# A minibinder against a gammaproteobacterial acyltransferase

The starting design is a 94-residue minibinder that lays its fourth and fifth helices and its tail loop across an acyltransferase from Gammaproteobacteria. All structures and outcomes here come from computation, and none from experiment.

Target sequence: MRKFSYFGEGADFRLGAYAIETSRISLGKNVVIRPGTMLFASPQSDLSIQISIEENAMLGSGVHIYVSNHAFNDVTRPIIQQGHQDVKPVCIGKGAWIGANAIILPGVSIGENSVVGAGSVVTRSIPPRVVACGNPAKIVKRLDDEAC

Starting binder sequence: GRRVQRMVRELVRTREFRRLFRLFSPAQRREARRLVRRLLNNPNATNFLALELLDILYLMARAAGDPAAMRAALEYQVAFVFRFAKEPGFFENH

Backbone model:
Amino acid sequence: MRKFSYFGEGADFRLGAYAIETSRISLGKNVVIRPGTMLFASPQSDLSIQISIEENAMLGSGVHIYVSNHAFNDVTRPIIQQGHQDVKPVCIGKGAWIGANAIILPGVSIGENSVVGAGSVVTRSIPPRVVACGNPAKIVKRLDDEAC
Amino acid sequence: GRRVQRMVRELVRTREFRRLFRLFSPAQRREARRLVRRLLNNPNATNFLALELLDILYLMARAAGDPAAMRAALEYQVAFVFRFAKEPGFFENH
Repeated sequence: MRKFSYFGEGADFRLGAYAIETSRISLGKNVVIRPGTMLFASPQSDLSIQISIEENAMLGSGVHIYVSNHAFNDVTRPIIQQGHQDVKPVCIGKGAWIGANAIILPGVSIGENSVVGAGSVVTRSIPPRVVACGNPAKIVKRLDDEAC
Repeated sequence: GRRVQRMVRELVRTREFRRLFRLFSPAQRREARRLVRRLLNNPNATNFLALELLDILYLMARAAGDPAAMRAALEYQVAFVFRFAKEPGFFENH
């Protein structure tokens, strides 16, 4: 099938998940990608990793990750070279949980052990160890704040 | 493990879960009970199986087409994470 740049030991790319430009996608150890999730790397940049899903991260069903804001219907110009400038890599940090139907926009990093609530649209990077929800996603809880 | 089963038992007693459950149709309630029992009867359950349950319950709420059910599903996800994020290994797929 398609080759990922890295496919870690124990990673589980479930039936019904979809990815393009897989040579630009790295899946870490024990990563789970649930059905309906779509990873949209771009052919319009260098060969570096554009989507990195780090060790122990779990993507829920129907998650969408984009690395480019480039319009699908921009056929008026053969400006493929301009598209290279629009690619902004995405990183899903170690142990992060991305809830069902969340959308991760270009250039976003999700911090280690953070949670993105189901249905969220993440427009800006999320720091480690928080819960973020909404459209646009906002931090609603900090997981390392002192509790008694 | 027993830790995961304890977490699921506590989750299903929350206000957030009870609210979601009441918003489900009878068929959805039966499926939710079946899923919970399967997880509670699995001694090798991992944290990821519990997270998958939360994900499935959200999808069931979305299938109902009910914004209140979808909000309730999100609320129980948040409550679950907040309650158990400090448990050792919560963010590891074991």

On binder helix 4, Glu52 and Asp55 form salt bridges with target Arg34, while Leu51 and Leu54 lean on target Trp97. Helix 5 also meets that tryptophan and extends over target Val115, Cys133, Lys141 and Leu143. The tail reaches target Asn30, Asn56, Gly95 and Asn113.

Each design below makes one or more swaps in the current lead, the best binder so far, and is compared with it.

## The tail loop and adjoining helix

Serine in place of Phe91 is predicted to be deleterious. The phenylalanine rests on target Gly95 and Asn113, and with serine the binder has no reliable placement. The ring probably helps hold the tail down by covering the exposed backbone at the glycine.

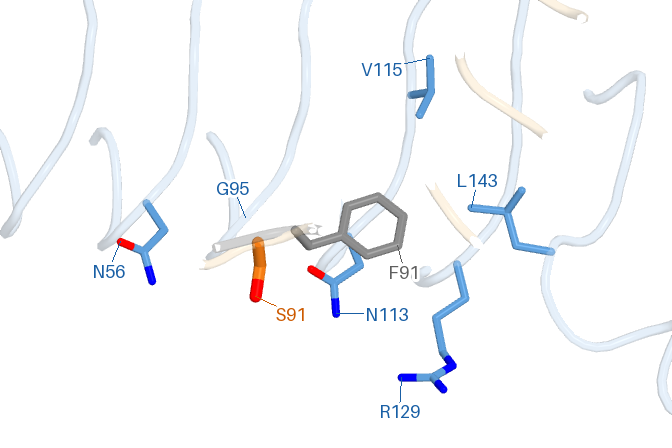
Serine (orange) in place of Phe91 (gray), with target residues in blue, including Gly95 and Asn113. Only one of the repeated predictions is pictured each time, with dashes for its possible hydrogen bonds; a bond that most other predictions lack is treated as absent in the text.

Lysine in place of Glu92 is expected to hurt. The glutamate only grazes target Asn56, yet the lysine design yields no dependable model of the complex. Charge reversal may matter, but so light a contact does not explain the result.

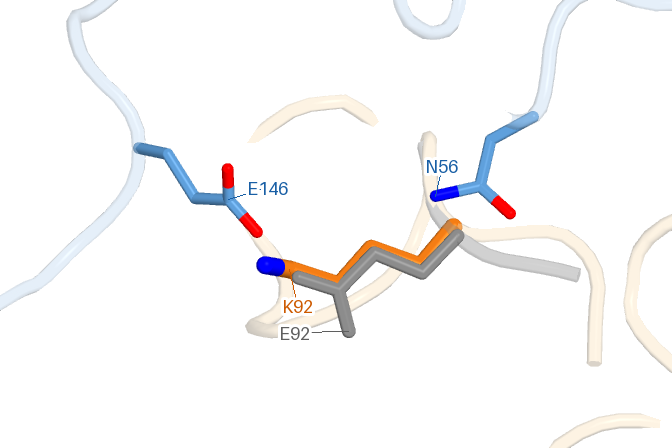
Lysine in place of Glu92, with target Asn56 and Glu146.

Isoleucine in place of Gln77, together with serine in place of Phe91, is predicted to be deleterious. Gln77 lies against target Trp97 and hydrogen-bonds to the backbone of target Ala118, a bond isoleucine's side chain cannot make. The binder's position becomes uncertain, but the serine does that alone, so the isoleucine's share is unknown.

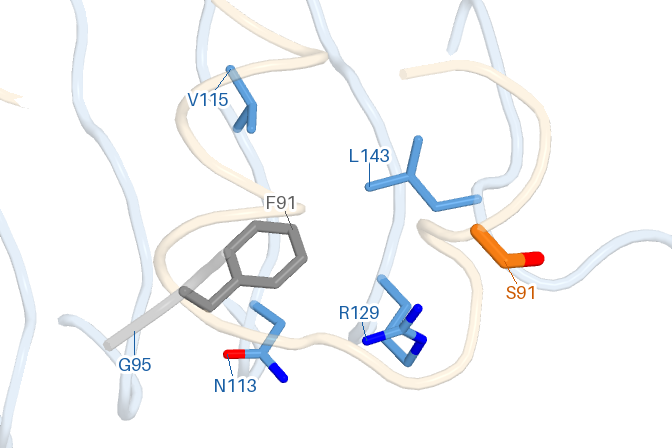
Serine in place of Phe91, overlaid on the earlier design's pose, near target Gly95 and Asn113.

## Around target Asn101, Lys141 and Arg34

The design with phenylalanine in place of Leu59 is predicted to suffer from the swap. Leucine fits against target Ala100, whereas no convincing bound arrangement emerges with phenylalanine. The ring may be too bulky beside this target loop.

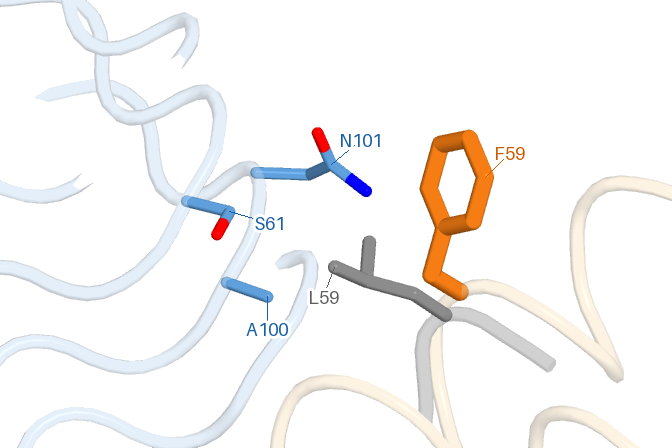
Phenylalanine in place of Leu59, beside target Ser61, Ala100 and Asn101.

Serine in place of Phe82 is expected to help greatly. The ring presses on target Lys141, while serine just brushes that lysine and target Leu143. Elsewhere, binder Asp55 gains packing against target Arg34. Removing a large aromatic group plausibly lets the helices settle better, even with less local contact. This design becomes the current lead.

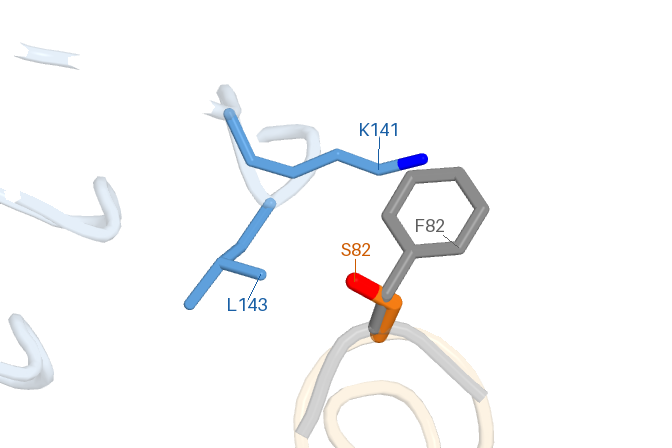
Serine in place of Phe82, next to target Lys141 and Leu143.

With histidine in place of Arg62, the predicted effect is neutral. Arginine lies along target Asn101, which the shorter histidine hardly reaches, and binder Asn93 loses its packing with target Asn30. Neither contact appears decisive, and the current lead keeps arginine.

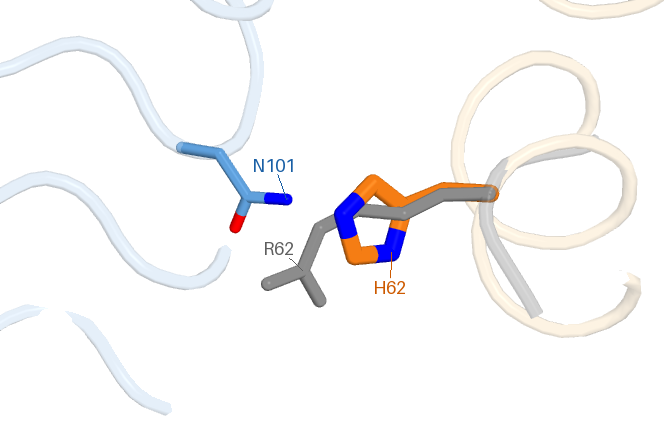
Histidine in place of Arg62, with target Asn101.

Aspartate in place of Ile56 is predicted to be strongly beneficial. Isoleucine scarcely meets target Arg34, but aspartate forms a salt bridge with it, joining binder Glu52 and Asp55 around the positive charge. Binder Glu92 also settles against target Asn56, while binder Leu51 loses its packing with target Met58. The new charge pair is the likeliest source of the gain, and Asp56 joins Ser82 in the current lead.

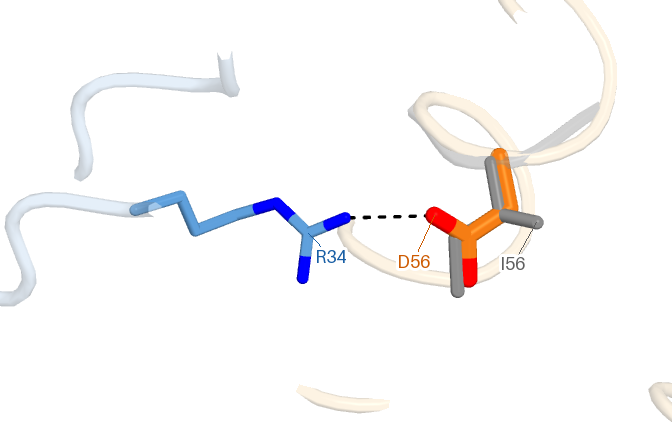
Aspartate in place of Ile56, with target Arg34.

## The central loops and neighbouring strands

Combining tryptophan in place of Leu74 with serine in place of Phe91 is expected to hurt badly. Leu74 sits against target Gly117 and Cys133, Phe91 covers target Gly95 and Asn113, and the altered binder cannot be placed with confidence. Tryptophan may crowd its site, but the serine is already unfavourable alone in the starting design, so the blame cannot be divided.

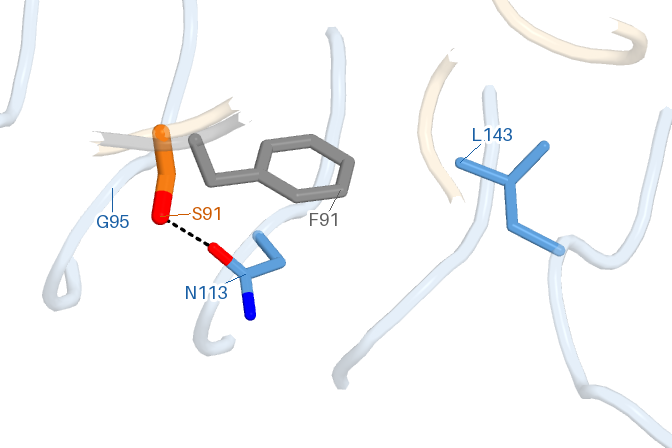
Serine in place of Phe91, with target Gly95, Asn113 and Leu143.

Proline in place of Asp55 is predicted to be severely deleterious. Besides pairing with target Arg34, the aspartate nestles against target Gly60 and hydrogen-bonds to the backbone of target Ser61 and Ala100. The proline design has no trustworthy bound model. Proline offers neither the charge nor those bonds, and it probably distorts helix 4 too.

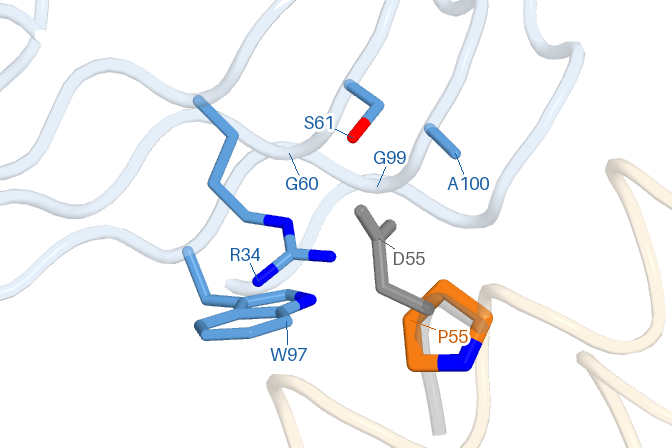
Proline in place of Asp55, among target Arg34, Gly60, Ser61 and Ala100.

Valine in place of Leu74 and valine in place of Tyr76 are together expected to help. Val74 keeps the contact with target Cys133 and trades target Gly117 for Ala118, while binder Leu51 regains target Met58. Position 76 makes no lasting target contact with either side chain. A compact residue at 74 may fit better, though an indirect effect from 76 is also possible. Both swaps enter the current lead.

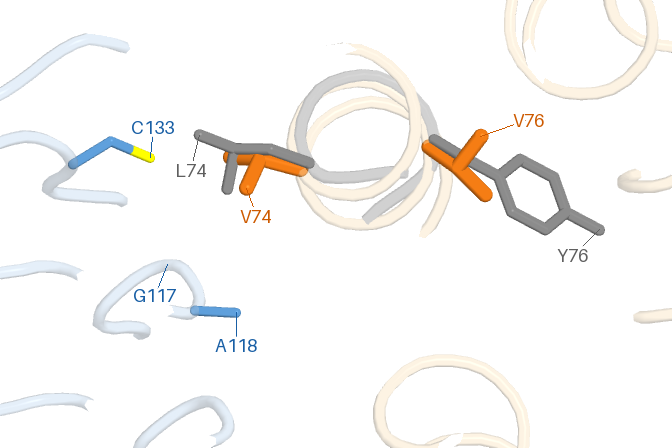
Valines in place of Leu74 and Tyr76, with target Gly117, Ala118 and Cys133.

For methionine in place of Leu54 plus serine in place of Asp55, the prediction is strongly deleterious. Methionine gives up leucine's hold on target Trp97, and serine loses the salt bridge and backbone bonds, only skimming their site. Binder Phe48 and Glu52 shed some packing as well. The result fits an anchoring role for Asp55, although either swap could contribute.

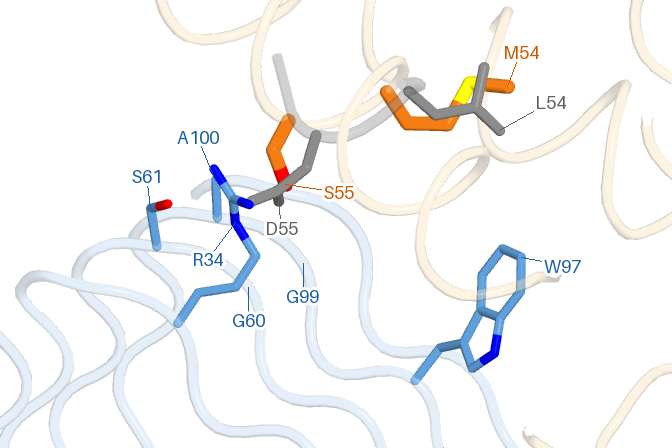
Methionine in place of Leu54 and serine in place of Asp55, near target Arg34, Ser61, Trp97 and Ala100.

Leucine in place of Val81 is expected to hurt considerably. Valine fits among target Trp97, Val115, Val131 and Leu143, and leucine retains all but Leu143. Farther off, binder Phe48 and Glu92 lose packing, and binder Asn93 loses its bond to the backbone of target Asn30. These scattered losses suggest that the longer side chain shifts the whole binder.

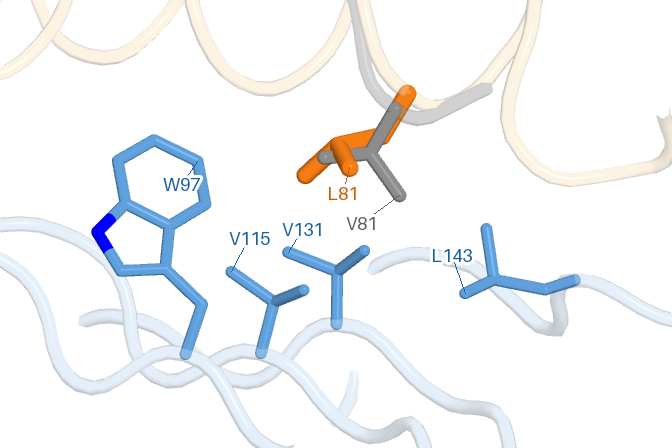
Leucine in place of Val81, among target Trp97, Val115, Val131 and Leu143.

## The edges of the interface

Asparagine in place of Leu59 is predicted to be neutral. Packing against target Ala100 gives way to hydrogen bonds with target Ser61 and Asn101, and binder Asp55 gains a bond to the same serine. The new bonds may only repay the lost packing and the cost of stripping water from polar groups. Leucine stays.

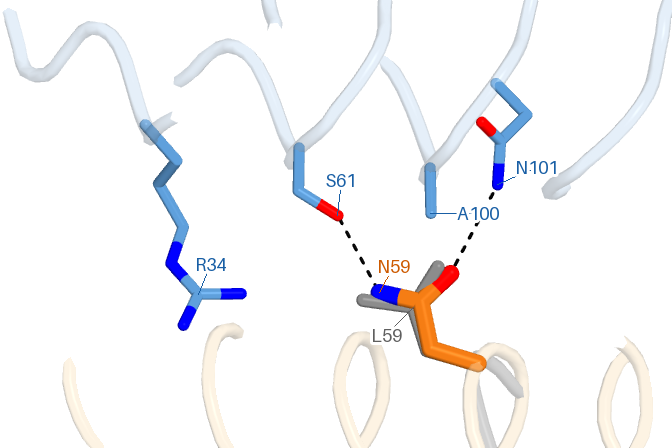
Asparagine in place of Leu59, with target Ser61, Ala100 and Asn101.

Threonine in place of Phe48 is expected to make little difference. The ring spans target Val32, Asn56, Ala57 and Met58, whereas threonine makes only glancing contact in that area. Binder Glu52 loses its salt bridge to target Arg34, but binder Asn93 engages target Asn56 more closely, perhaps compensating. The swap is not carried forward.

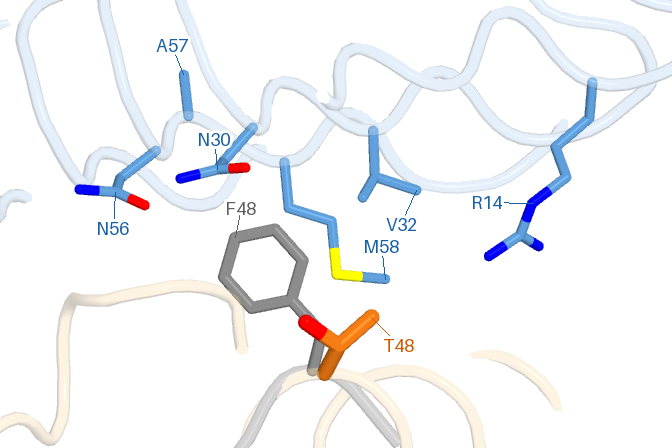
Threonine in place of Phe48, near target Arg14, Val32, Asn56 and Met58.

Pairing isoleucine in place of Phe48 with leucine in place of Glu92 gives a neutral prediction. Isoleucine still covers target Val32 and Met58, leucine has only a faint version of glutamate's contact with target Asn56, and binder Glu52 slips off target Met58. Neither the ring nor the acid seems essential, and the current lead is unchanged.

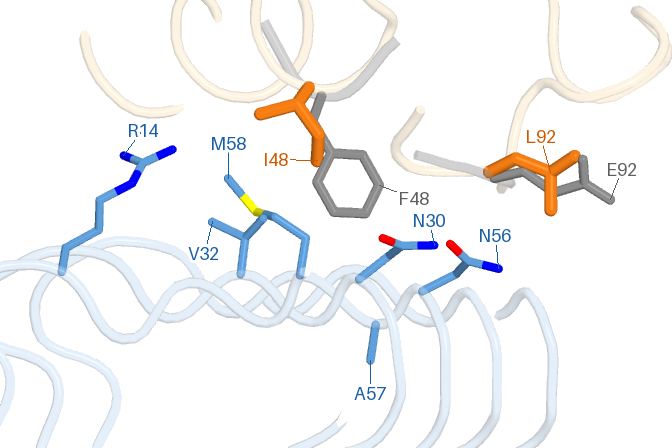
Isoleucine in place of Phe48 and leucine in place of Glu92, with target Val32, Asn56 and Met58.

Histidine in place of Arg62 with glutamate in place of Ser82 is expected neither to help nor to hurt. Histidine replaces arginine's packing against target Asn101 with a hydrogen bond. Glutamate rests on target Lys141, as serine does in the current lead, without forming a salt bridge. Keeping the same partners may explain the even result, and neither swap is retained.

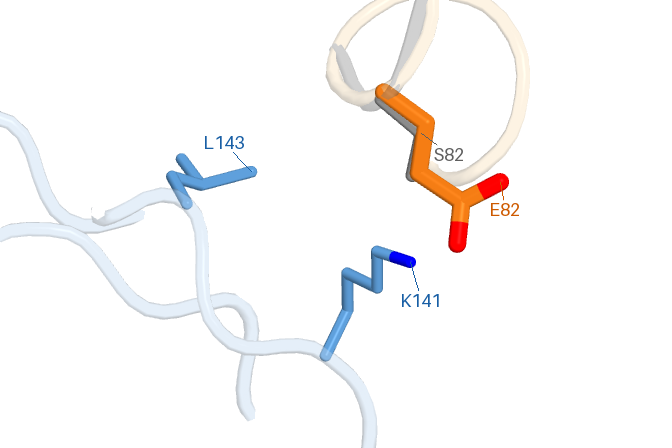
Glutamate in place of Ser82, beside target Lys141 and Leu143.

## The interface as a whole

The best design overall carries aspartate in place of Ile56, valines in place of Leu74 and Tyr76, and serine in place of Phe82. Its interface is modelled with confidence, and the swaps together are predicted to be highly beneficial relative to the start.

Final binder sequence: GRRVQRMVRELVRTREFRRLFRLFSPAQRREARRLVRRLLNNPNATNFLALELLDDLYLMARAAGDPAAMRAAVEVQVAFVSRFAKEPGFFENH

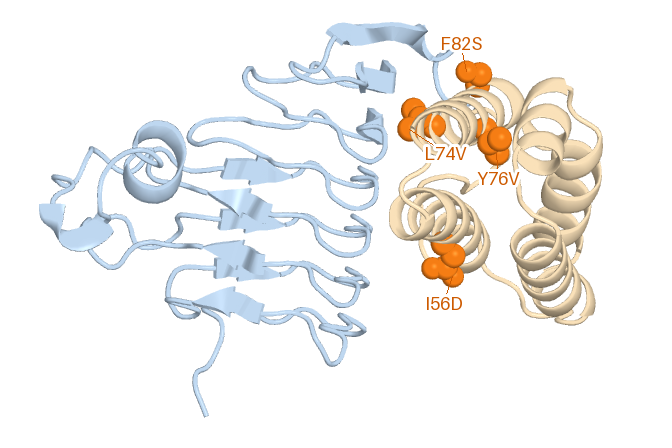
The final complex, with the target pale blue, the binder pale orange and the side chains that differ from the start as orange spheres.

The predictions favour an acidic face on binder helix 4, with Glu52, Asp55 and Asp56 around target Arg34 and Asp55 also bonding to the target backbone. Beside it, they favour a closely fitted, largely hydrophobic surface: binder Leu51, Leu54, Gln77 and Val81 around target Trp97, and Phe91 over target Gly95. A small or polar side chain suits binder position 82, and valines at 74 and 76 are favoured as a pair.

Binder positions 48 and 62 tolerate the alternatives tried, and 59 accepts leucine or asparagine. The predictions argue against aromatic bulk at 59 or 82, leucine at 81, serine at 91, lysine at 92 and giving up Asp55, particularly for a helix-breaking proline.